A tryptophan on one helix of the target, a DUF6455 domain-containing protein from Thioclava, was the landmark of the site covered by an 84-residue minibinder.

Target sequence: MCAAKNLNRHAAMMNRMAQLMGADLSAEMAQGRLSGEGWKDALIRCTECTDPEACVVWLSERDPAQAPAEAPPSYCENRLMMSRLREAARARTEGVE

Starting binder sequence: GEYKEEYKEEIDKLAKMLAKAYGESEEEVKKFLEDNIDEIVKTMKKNGVSTEFLETITIALFQKYVNGTGEFGENAVEELFKLL

Backbone model:
Amino acid sequence: MCAAKNLNRHAAMMNRMAQLMGADLSAEMAQGRLSGEGWKDALIRCTECTDPEACVVWLSERDPAQAPAEAPPSYCENRLMMSRLREAARARTEGVE
Amino acid sequence: GEYKEEYKEEIDKLAKMLAKAYGESEEEVKKFLEDNIDEIVKTMKKNGVSTEFLETITIALFQKYVNGTGEFGENAVEELFKLL
């Protein structure tokens, strides 16, 4: 099933998605907001994605350095995690704590 | 070890971040990272994991170490990578 899945590719896609939500996954982990088990579970979910080619296109259309995306794509297996990251980043830029 | 120098900047960054997050000495965390970086990188390469994820993997292993859920070592590193 997933023995030959490209884990490196999906880990990179997941990191890029988080960047587009305004977050740095390693920083979230270092601050204790995302456990190593949570990261591994998220990676596994990402490898189960049915639309990886659509995700690559979606990611390639955006530049995290310019502005965060408004939301993750609806097909993202990690859309809950990514939406939470986006909401946290939005709160930081709006000054609402 | 040869990777201590190659990843010196990553080790310094991680030591600061993890020491602050866990209330530990930056120097003790740095020693932990320096003592283990070769095993981490070697195991990542053995399992085909790109070293661009070194920071993520190292944080995950450090969390296991400080939580007392296992000793840091080759077996713990390999167990993490079996799922990657």
């Amino acid at each position: 099933m997933c023995a030959a899945k490209n884990l490196n590719r999906h880990a990179a896609m997941m990191n890029r998605m988080a960047q587009l939500m305004g977050a740095d996954l390693s920083a979230e982990m270092a601050q204790g907001r995302l456990s190593g088990e949570g990261w591994k579970d998220a990676l596994i979910r990402c490898t189960e994605c049915t639309d990886p080619e659509a995700c690559v296109v979606w990611l390639s259309e955006r530049d995290p350095a310019q502005a965060p995306a408004e939301a993750p794509p609806s097909y993202c297996e990690n859309r809950l995690m990514m939406s939470r990251l986006r909401e946290a980043a939005r709160a930081r830029t709006e000054g609402v704590e | 070890g040869e990777y201590k120098e190659e990843y010196k900047e990553e080790i310094d960054k991680l030591a600061k971040m993890l020491a602050k997050a866990y209330g530990e000495s930056e120097e003790e965390v740095k020693k932990f990272l320096e003592d283990n970086i070769d095993e981490i990188v070697k195991t990542m390469k053995k399992n085909g994991v790109s070293t661009e994820f070194l920071e993520t993997i190292t944080i995950a292993l450090f969390q296991k170490y400080v939580n007392g859920t296992g000793e840091f070592g080759e077996n713990a590193v390999e167990e993490l990578f079996k799922l990657l």

That tryptophan, Trp39, shared its helix with target Gly36, Glu37 and Lys40. Each binder mutant was made from, and compared with, the best design so far, called the template. All structures and outcomes here were predicted by computation, and none was checked in the laboratory.

## Mutant 1: Leu80Phe

Leu80, in the binder's fourth helix, rested against target Lys40. Replacing it with phenylalanine gave a predicted gain, and the mutant became the template. The ring reached target Trp39 as well as Lys40, and a backbone hydrogen bond to Lys40 appeared. A broad nonpolar ring probably suited the indole and the lysine's hydrocarbon stem.

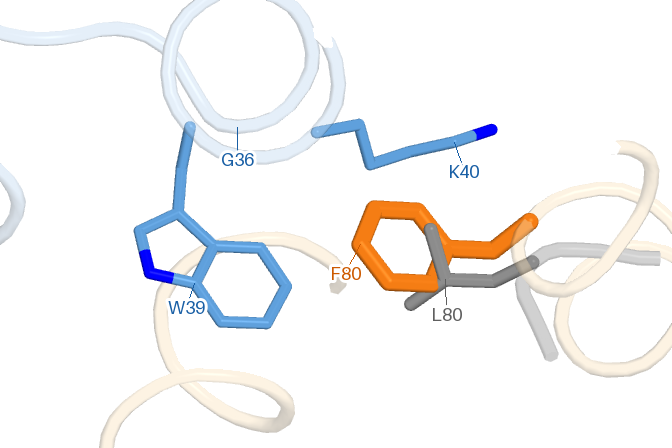
Leu80Phe, with the old side chain in gray, the new in orange, and target Gly36, Trp39 and Lys40 in blue. Dashes in these pictures mark polar contacts in a single prediction; a bond that most other predictions lack is treated as absent in the text.

## Mutant 2: Lys64Met, Asn75Asp, Leu83Glu

Binder Lys64, in helix 3, and Asn75, in helix 4, had no lasting target contact, while Leu83, also in helix 4, grazed target Ile44. The combination was computed to be neutral and was not kept. Met64 and Asp75 found no partner, and Glu83 lay near the like charge of target Asp41. Binder Ala60 met target Met29, but Phe80 lost its backbone hydrogen bond, so small effects may have cancelled.

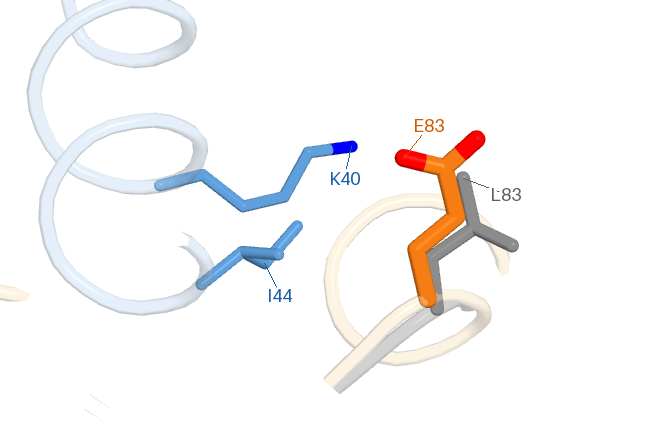
Leu83Glu beside target Lys40 and Ile44.

## Mutant 3: Gln63Asn, Lys64Met, Leu83Glu

Two of those mutations returned alongside a change at Gln63, in helix 3, which touched target Ser35 and hydrogen-bonded to the target backbone at Met29, Leu34 and Gly36. The result was a large predicted gain, and all three entered the template.

Asn63 kept the Gly36 bond and nestled against Ser35 and Gly36. Met64 lay against target Gly36 and Glu37, and Glu83 formed a salt bridge with target Lys40. Binder Tyr22 and Ala60 gained contacts, while Glu55, Thr56 and Phe80 gave some up. The shorter amide may have let the helices settle differently, though this mutant alone could not assign credit.

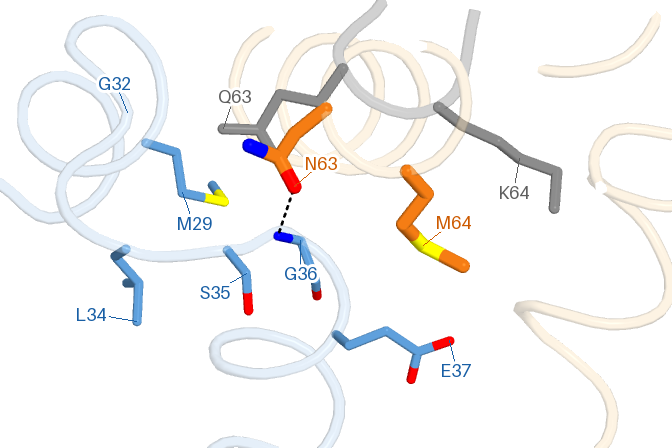
Gln63Asn and Lys64Met with target Met29, Leu34, Ser35, Gly36 and Glu37.

## Mutant 4: Lys42Arg

Lys42, in binder helix 2, made no persistent contact with the target. Arginine left predicted binding essentially unchanged, and the template stood. It made no contact either, as might be expected of a charge-preserving swap outside the interface.

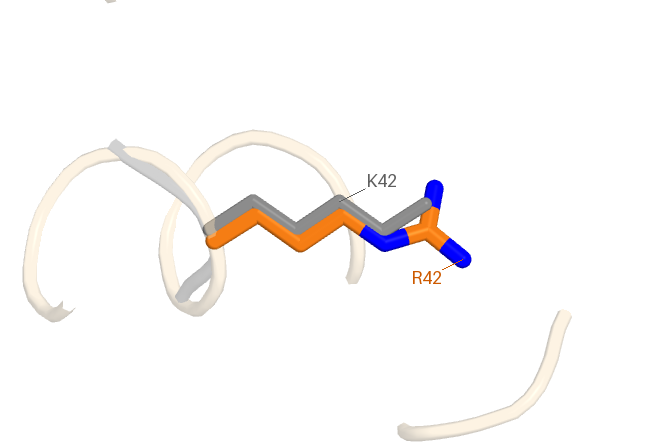
Lys42Arg, with no target residue near enough to draw.

## Mutant 5: Asn63Ala

Binder Asn63 lay against target Ser35 and Gly36, hydrogen-bonding to the glycine's backbone. The alanine mutant was a much poorer predicted binder and was dropped. Ala63 only brushed Gly36, suggesting that the amide's hydrogen bond, its snug fit or both had mattered.

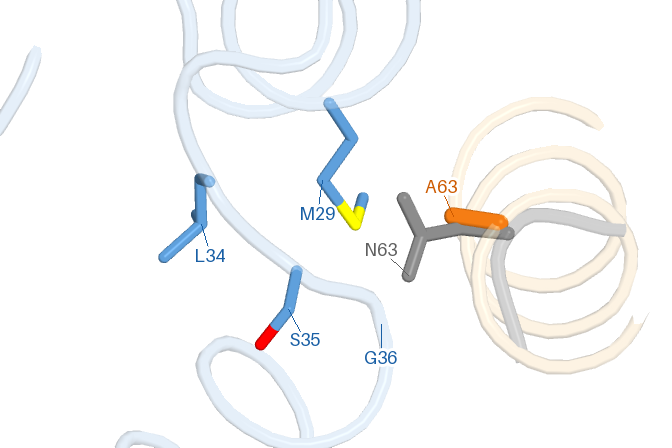
Asn63Ala near target Met29, Leu34, Ser35 and Gly36.

## Mutant 6: Glu83Leu

This mutation restored the original leucine in place of Glu83, the salt-bridge partner of target Lys40. It was computed to be strongly unfavorable, so glutamate stayed. Leucine still touched Lys40 but could not pair with its charge. Glutamate's value probably depended on that pairing, which had been absent in mutant 2.

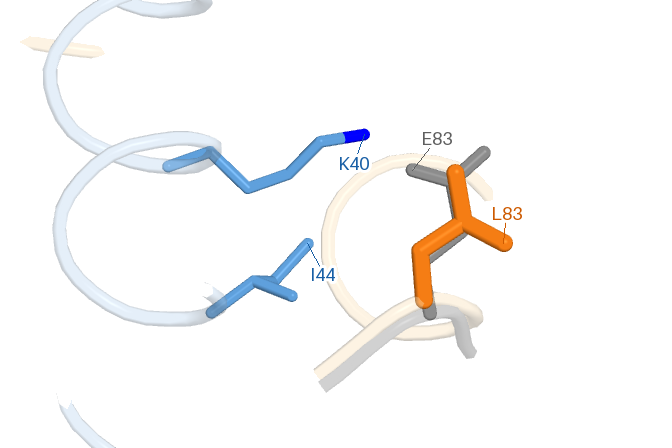
Glu83Leu next to target Lys40 and Ile44.

## Mutant 7: Thr56Phe

Thr56, in binder helix 3, sat against target Trp39. Phenylalanine brought a large predicted loss and was discarded. The ring touched target Asn15, Leu25, Ser26 and Trp39, but binder Ala60 parted from target Met29. Despite its wider reach, the bulky side chain may have kept the helix from seating properly.

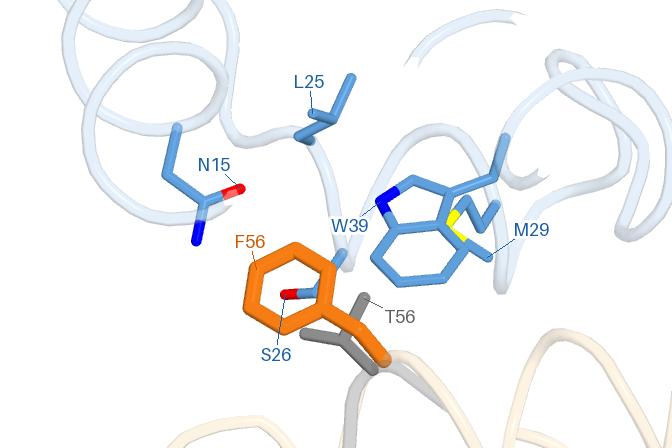
Thr56Phe among target Asn15, Leu25, Ser26, Met29 and Trp39.

## Mutant 8: Phe80Glu

Binder Phe80 covered target Trp39 and Lys40. With glutamate there, predicted binding fell sharply, and the template was retained. The complex could not be modelled reliably, so no new contacts could be read. Losing the nonpolar ring beside Trp39 plausibly cost more than any attraction to Lys40 could repay.

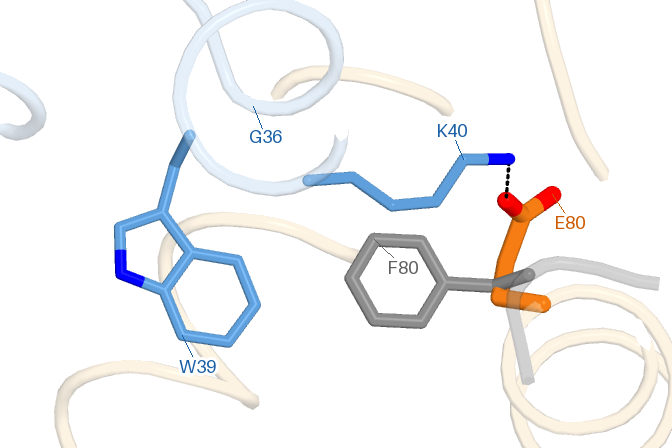
Phe80Glu with target Gly36, Trp39 and Lys40.

## Mutant 9: Glu24Lys, Lys42Arg, Thr43Ser, Asn75Asp

None of these binder residues engaged the target: Glu24 lay in a loop, Lys42 and Thr43 in helix 2, and Asn75 in helix 4. The mutant was a better predicted binder, and all four mutations were carried forward. The replacements also lacked stable target contacts, so the interface offered no explanation, and no single mutation could be credited.

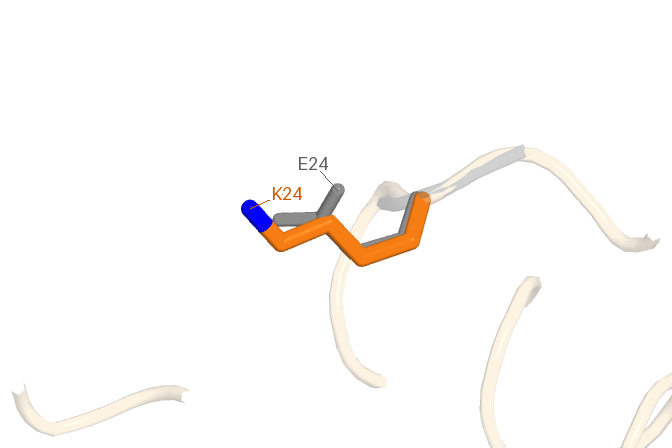
Glu24Lys, with no target residue close enough to show.

## Mutant 10: Phe80Gln, Lys82Tyr, Leu84Ile

In the template, Phe80 contacted target Trp39 and Lys40, and nearby Lys82 had no partner. The terminal Leu84 touched target Leu7, Lys40 and Leu43 and made a backbone hydrogen bond to Lys5. Together the mutations produced a predicted loss and were set aside.

Gln80 traded the ring's packing for a backbone hydrogen bond to Lys40, Tyr82 skimmed target Ala3, and Ile84 met target Asn6, Leu7, Leu43 and Ile44. Among other shifts, binder Tyr22 let go of target Met29 and Ala30. The missing ring was a plausible cause, though it was not isolated.

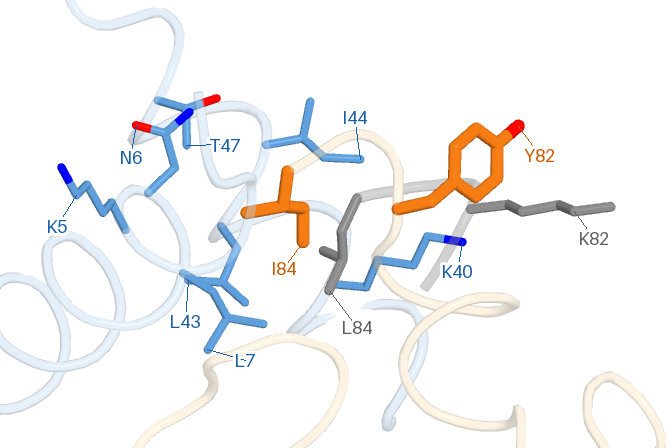
Leu84Ile and Lys82Tyr with target Lys5, Asn6, Leu7, Lys40, Leu43 and Ile44.

## Mutant 11: Asn47His, Ser50Tyr, Phe80Tyr, Lys82Glu

Binder Ser50, in a loop, made a backbone hydrogen bond to target Asn8, and Phe80 lay on target Trp39 and Lys40. Asn47, in binder helix 2, and Lys82 were unengaged. This set was computed to be unfavorable and was not adopted.

Tyr50 kept the bond and leaned on Asn8, while Tyr80 kept the ring contacts and hydrogen-bonded to the backbone of target Gly36. His47 grazed target Ala4, and Glu82 remained free. These added contacts did not explain the loss.

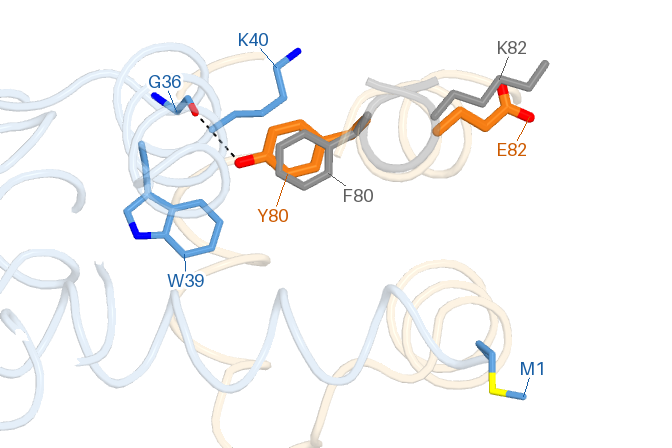
Phe80Tyr and Lys82Glu with target Met1, Gly36, Trp39 and Lys40.

## Mutant 12: Gly48Lys, Phe81Val, Lys82Arg

The binder's loop residue Gly48 also made a backbone hydrogen bond to target Asn8, whereas Phe81 and Lys82, in helix 4, had no regular target contact. A large predicted loss left the template unchanged. Lys48 preserved the bond, and Val81 and Arg82 stayed unengaged. Binder Leu84 reached target Trp39, but Glu83 lost its packing against target Lys40. Removing glycine may have strained the loop, or shrinking Phe81 may have disturbed the binder's own packing.

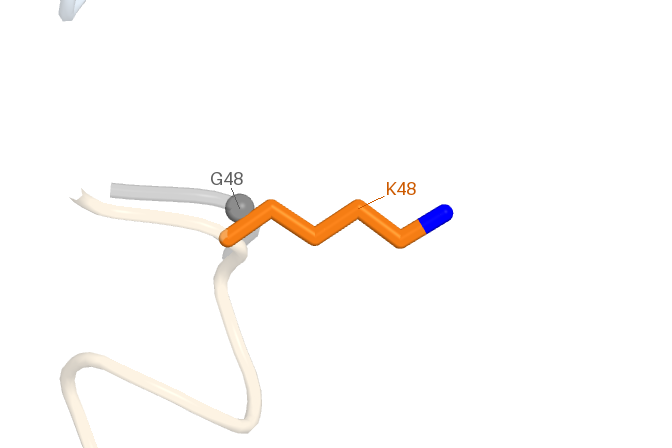
Gly48Lys, with no target residue within drawing range.

## Mutant 13: Tyr22Leu, Val49Ile, Glu83Arg, Leu84Phe

Tyr22, in binder helix 1, touched target Ala30 and hydrogen-bonded to the Met29 backbone. Loop residues Val49 and Leu84 both met target Leu7, and Glu83 paired with target Lys40. The mutant was a far poorer predicted binder and was rejected.

Ile49 and Phe84 kept similar packing, but the bond from position 84 to target Lys5 vanished. Leu22 lost the Met29 bond and scarcely reached Ala30. Arg83 paired with target Asp41 while bringing positive charge next to Lys40. Repulsion and the lost hydrogen bonds could each have contributed.

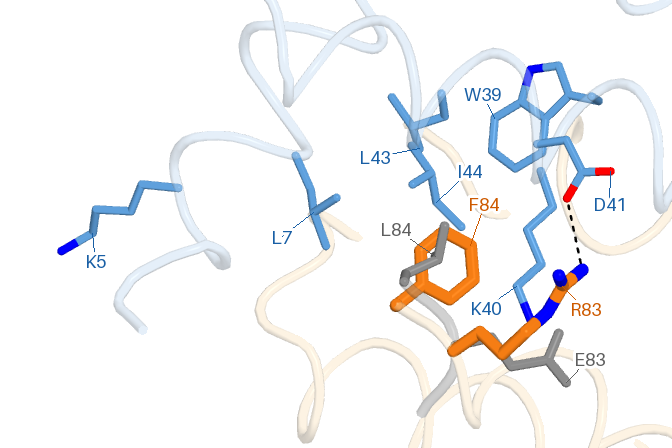
Leu84Phe and Glu83Arg with target Lys5, Leu7, Lys40, Asp41 and Leu43.

## Mutant 14: Asn63Gln

Binder Asn63, seated on target Ser35 and Gly36, was returned to glutamine. The reversion was computed to be highly unfavorable, and asparagine remained. Gln63 still touched Ser35 and hydrogen-bonded to Gly36, but no longer fitted against the glycine. Because the amide was conserved, length seemed decisive, supporting a role for Gln63Asn in mutant 3.

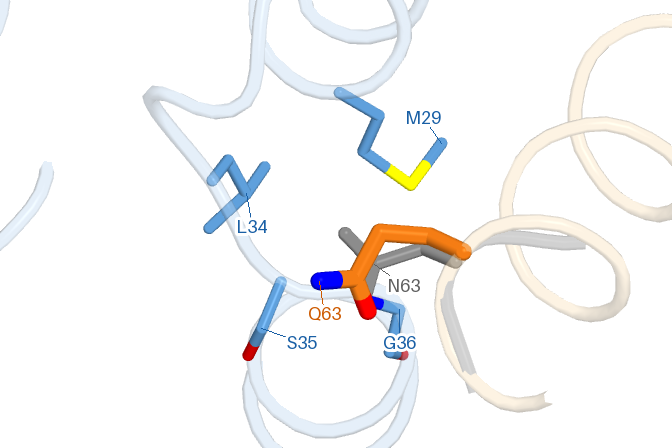
Asn63Gln beside target Met29, Leu34, Ser35 and Gly36.

## Mutant 15: Phe81Tyr

Binder Phe81 had no sustained contact with the target. Adding a hydroxyl caused a large predicted loss, and phenylalanine was kept. Tyr81 made no target contact either, but binder Glu83 lost its packing on target Lys40, as in mutant 12. Phe81 may have helped position helix 4, although the contacts did not establish this.

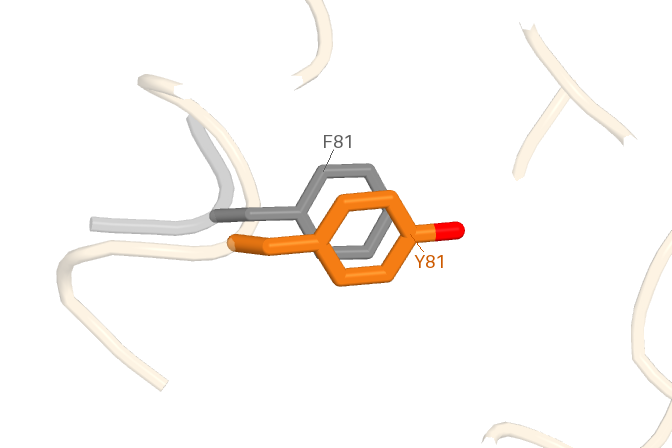
Phe81Tyr, with no target residue near enough to appear.

## Mutant 16: Leu18Met, Ile57Ala, Ile59Arg, Glu83Gln

Leu18, in binder helix 1, touched target Ala30. In helix 3, Ile57 met target Trp39, and Ile59 met target Ser26, Met29 and Ala30. Glu83 supplied the salt bridge to target Lys40. The predicted loss was large, and the template held. No dependable bound arrangement emerged. Trimming a Trp39 contact, putting charge on a largely nonpolar patch and removing the salt bridge were all possible causes.

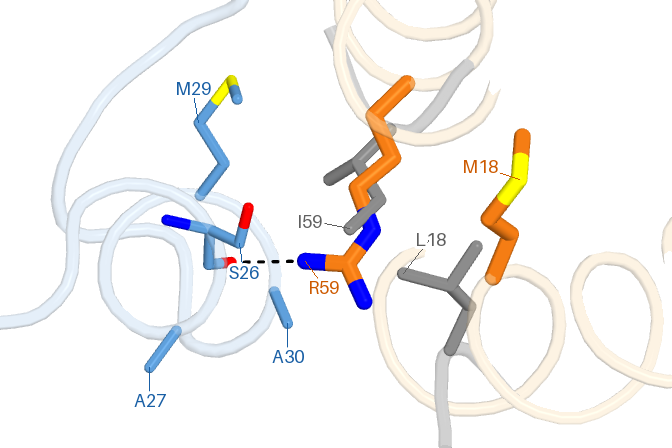
Ile59Arg and Leu18Met with target Ser26, Ala27, Met29 and Ala30.

## What the predictions favored

The best design was mutant 9, a far better predicted binder than the starting sequence. It carried Glu24Lys, Lys42Arg, Thr43Ser, Gln63Asn, Lys64Met, Asn75Asp, Leu80Phe and Leu83Glu.

Final binder sequence: GEYKEEYKEEIDKLAKMLAKAYGKSEEEVKKFLEDNIDEIVRSMKKNGVSTEFLETITIALFNMYVNGTGEFGEDAVEEFFKEL

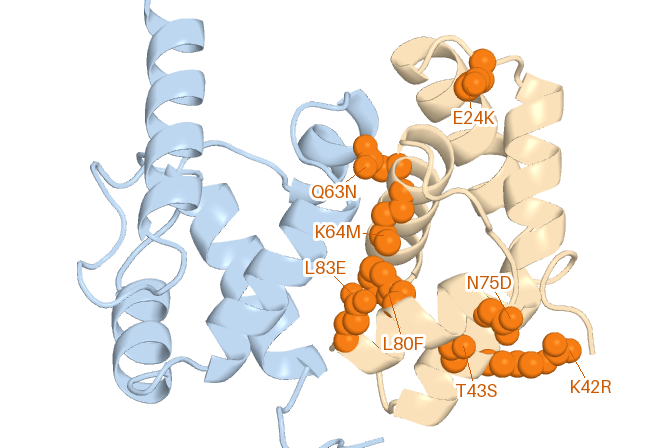
The final complex, with the target in pale blue, the binder in pale orange and side chains that differ from the start as orange spheres.

The predictions most clearly favored phenylalanine at binder position 80 against target Trp39 and Lys40, the short amide of asparagine at 63 against target Ser35 and Gly36, and glutamate at 83 paired with Lys40. Mostly nonpolar packing surrounded these: binder Phe53 on target Asn8, Ala11 and Ala12; binder Thr56 and Ile57 on Trp39; binder Leu18, Tyr22 and Ile59 around target Ala30; and binder Leu84 on target Leu7 and Leu43. The binder loop at 48 and 50 added backbone hydrogen bonds to target Asn8. Most of these supporting positions were never varied alone.

The predictions argued against a bulky ring at binder position 56, a longer or shorter side chain at 63, a charged and perhaps any polar group at 80, and losing the negative charge at 83. They also favored preserving Phe81, even though it made no steady contact with the target.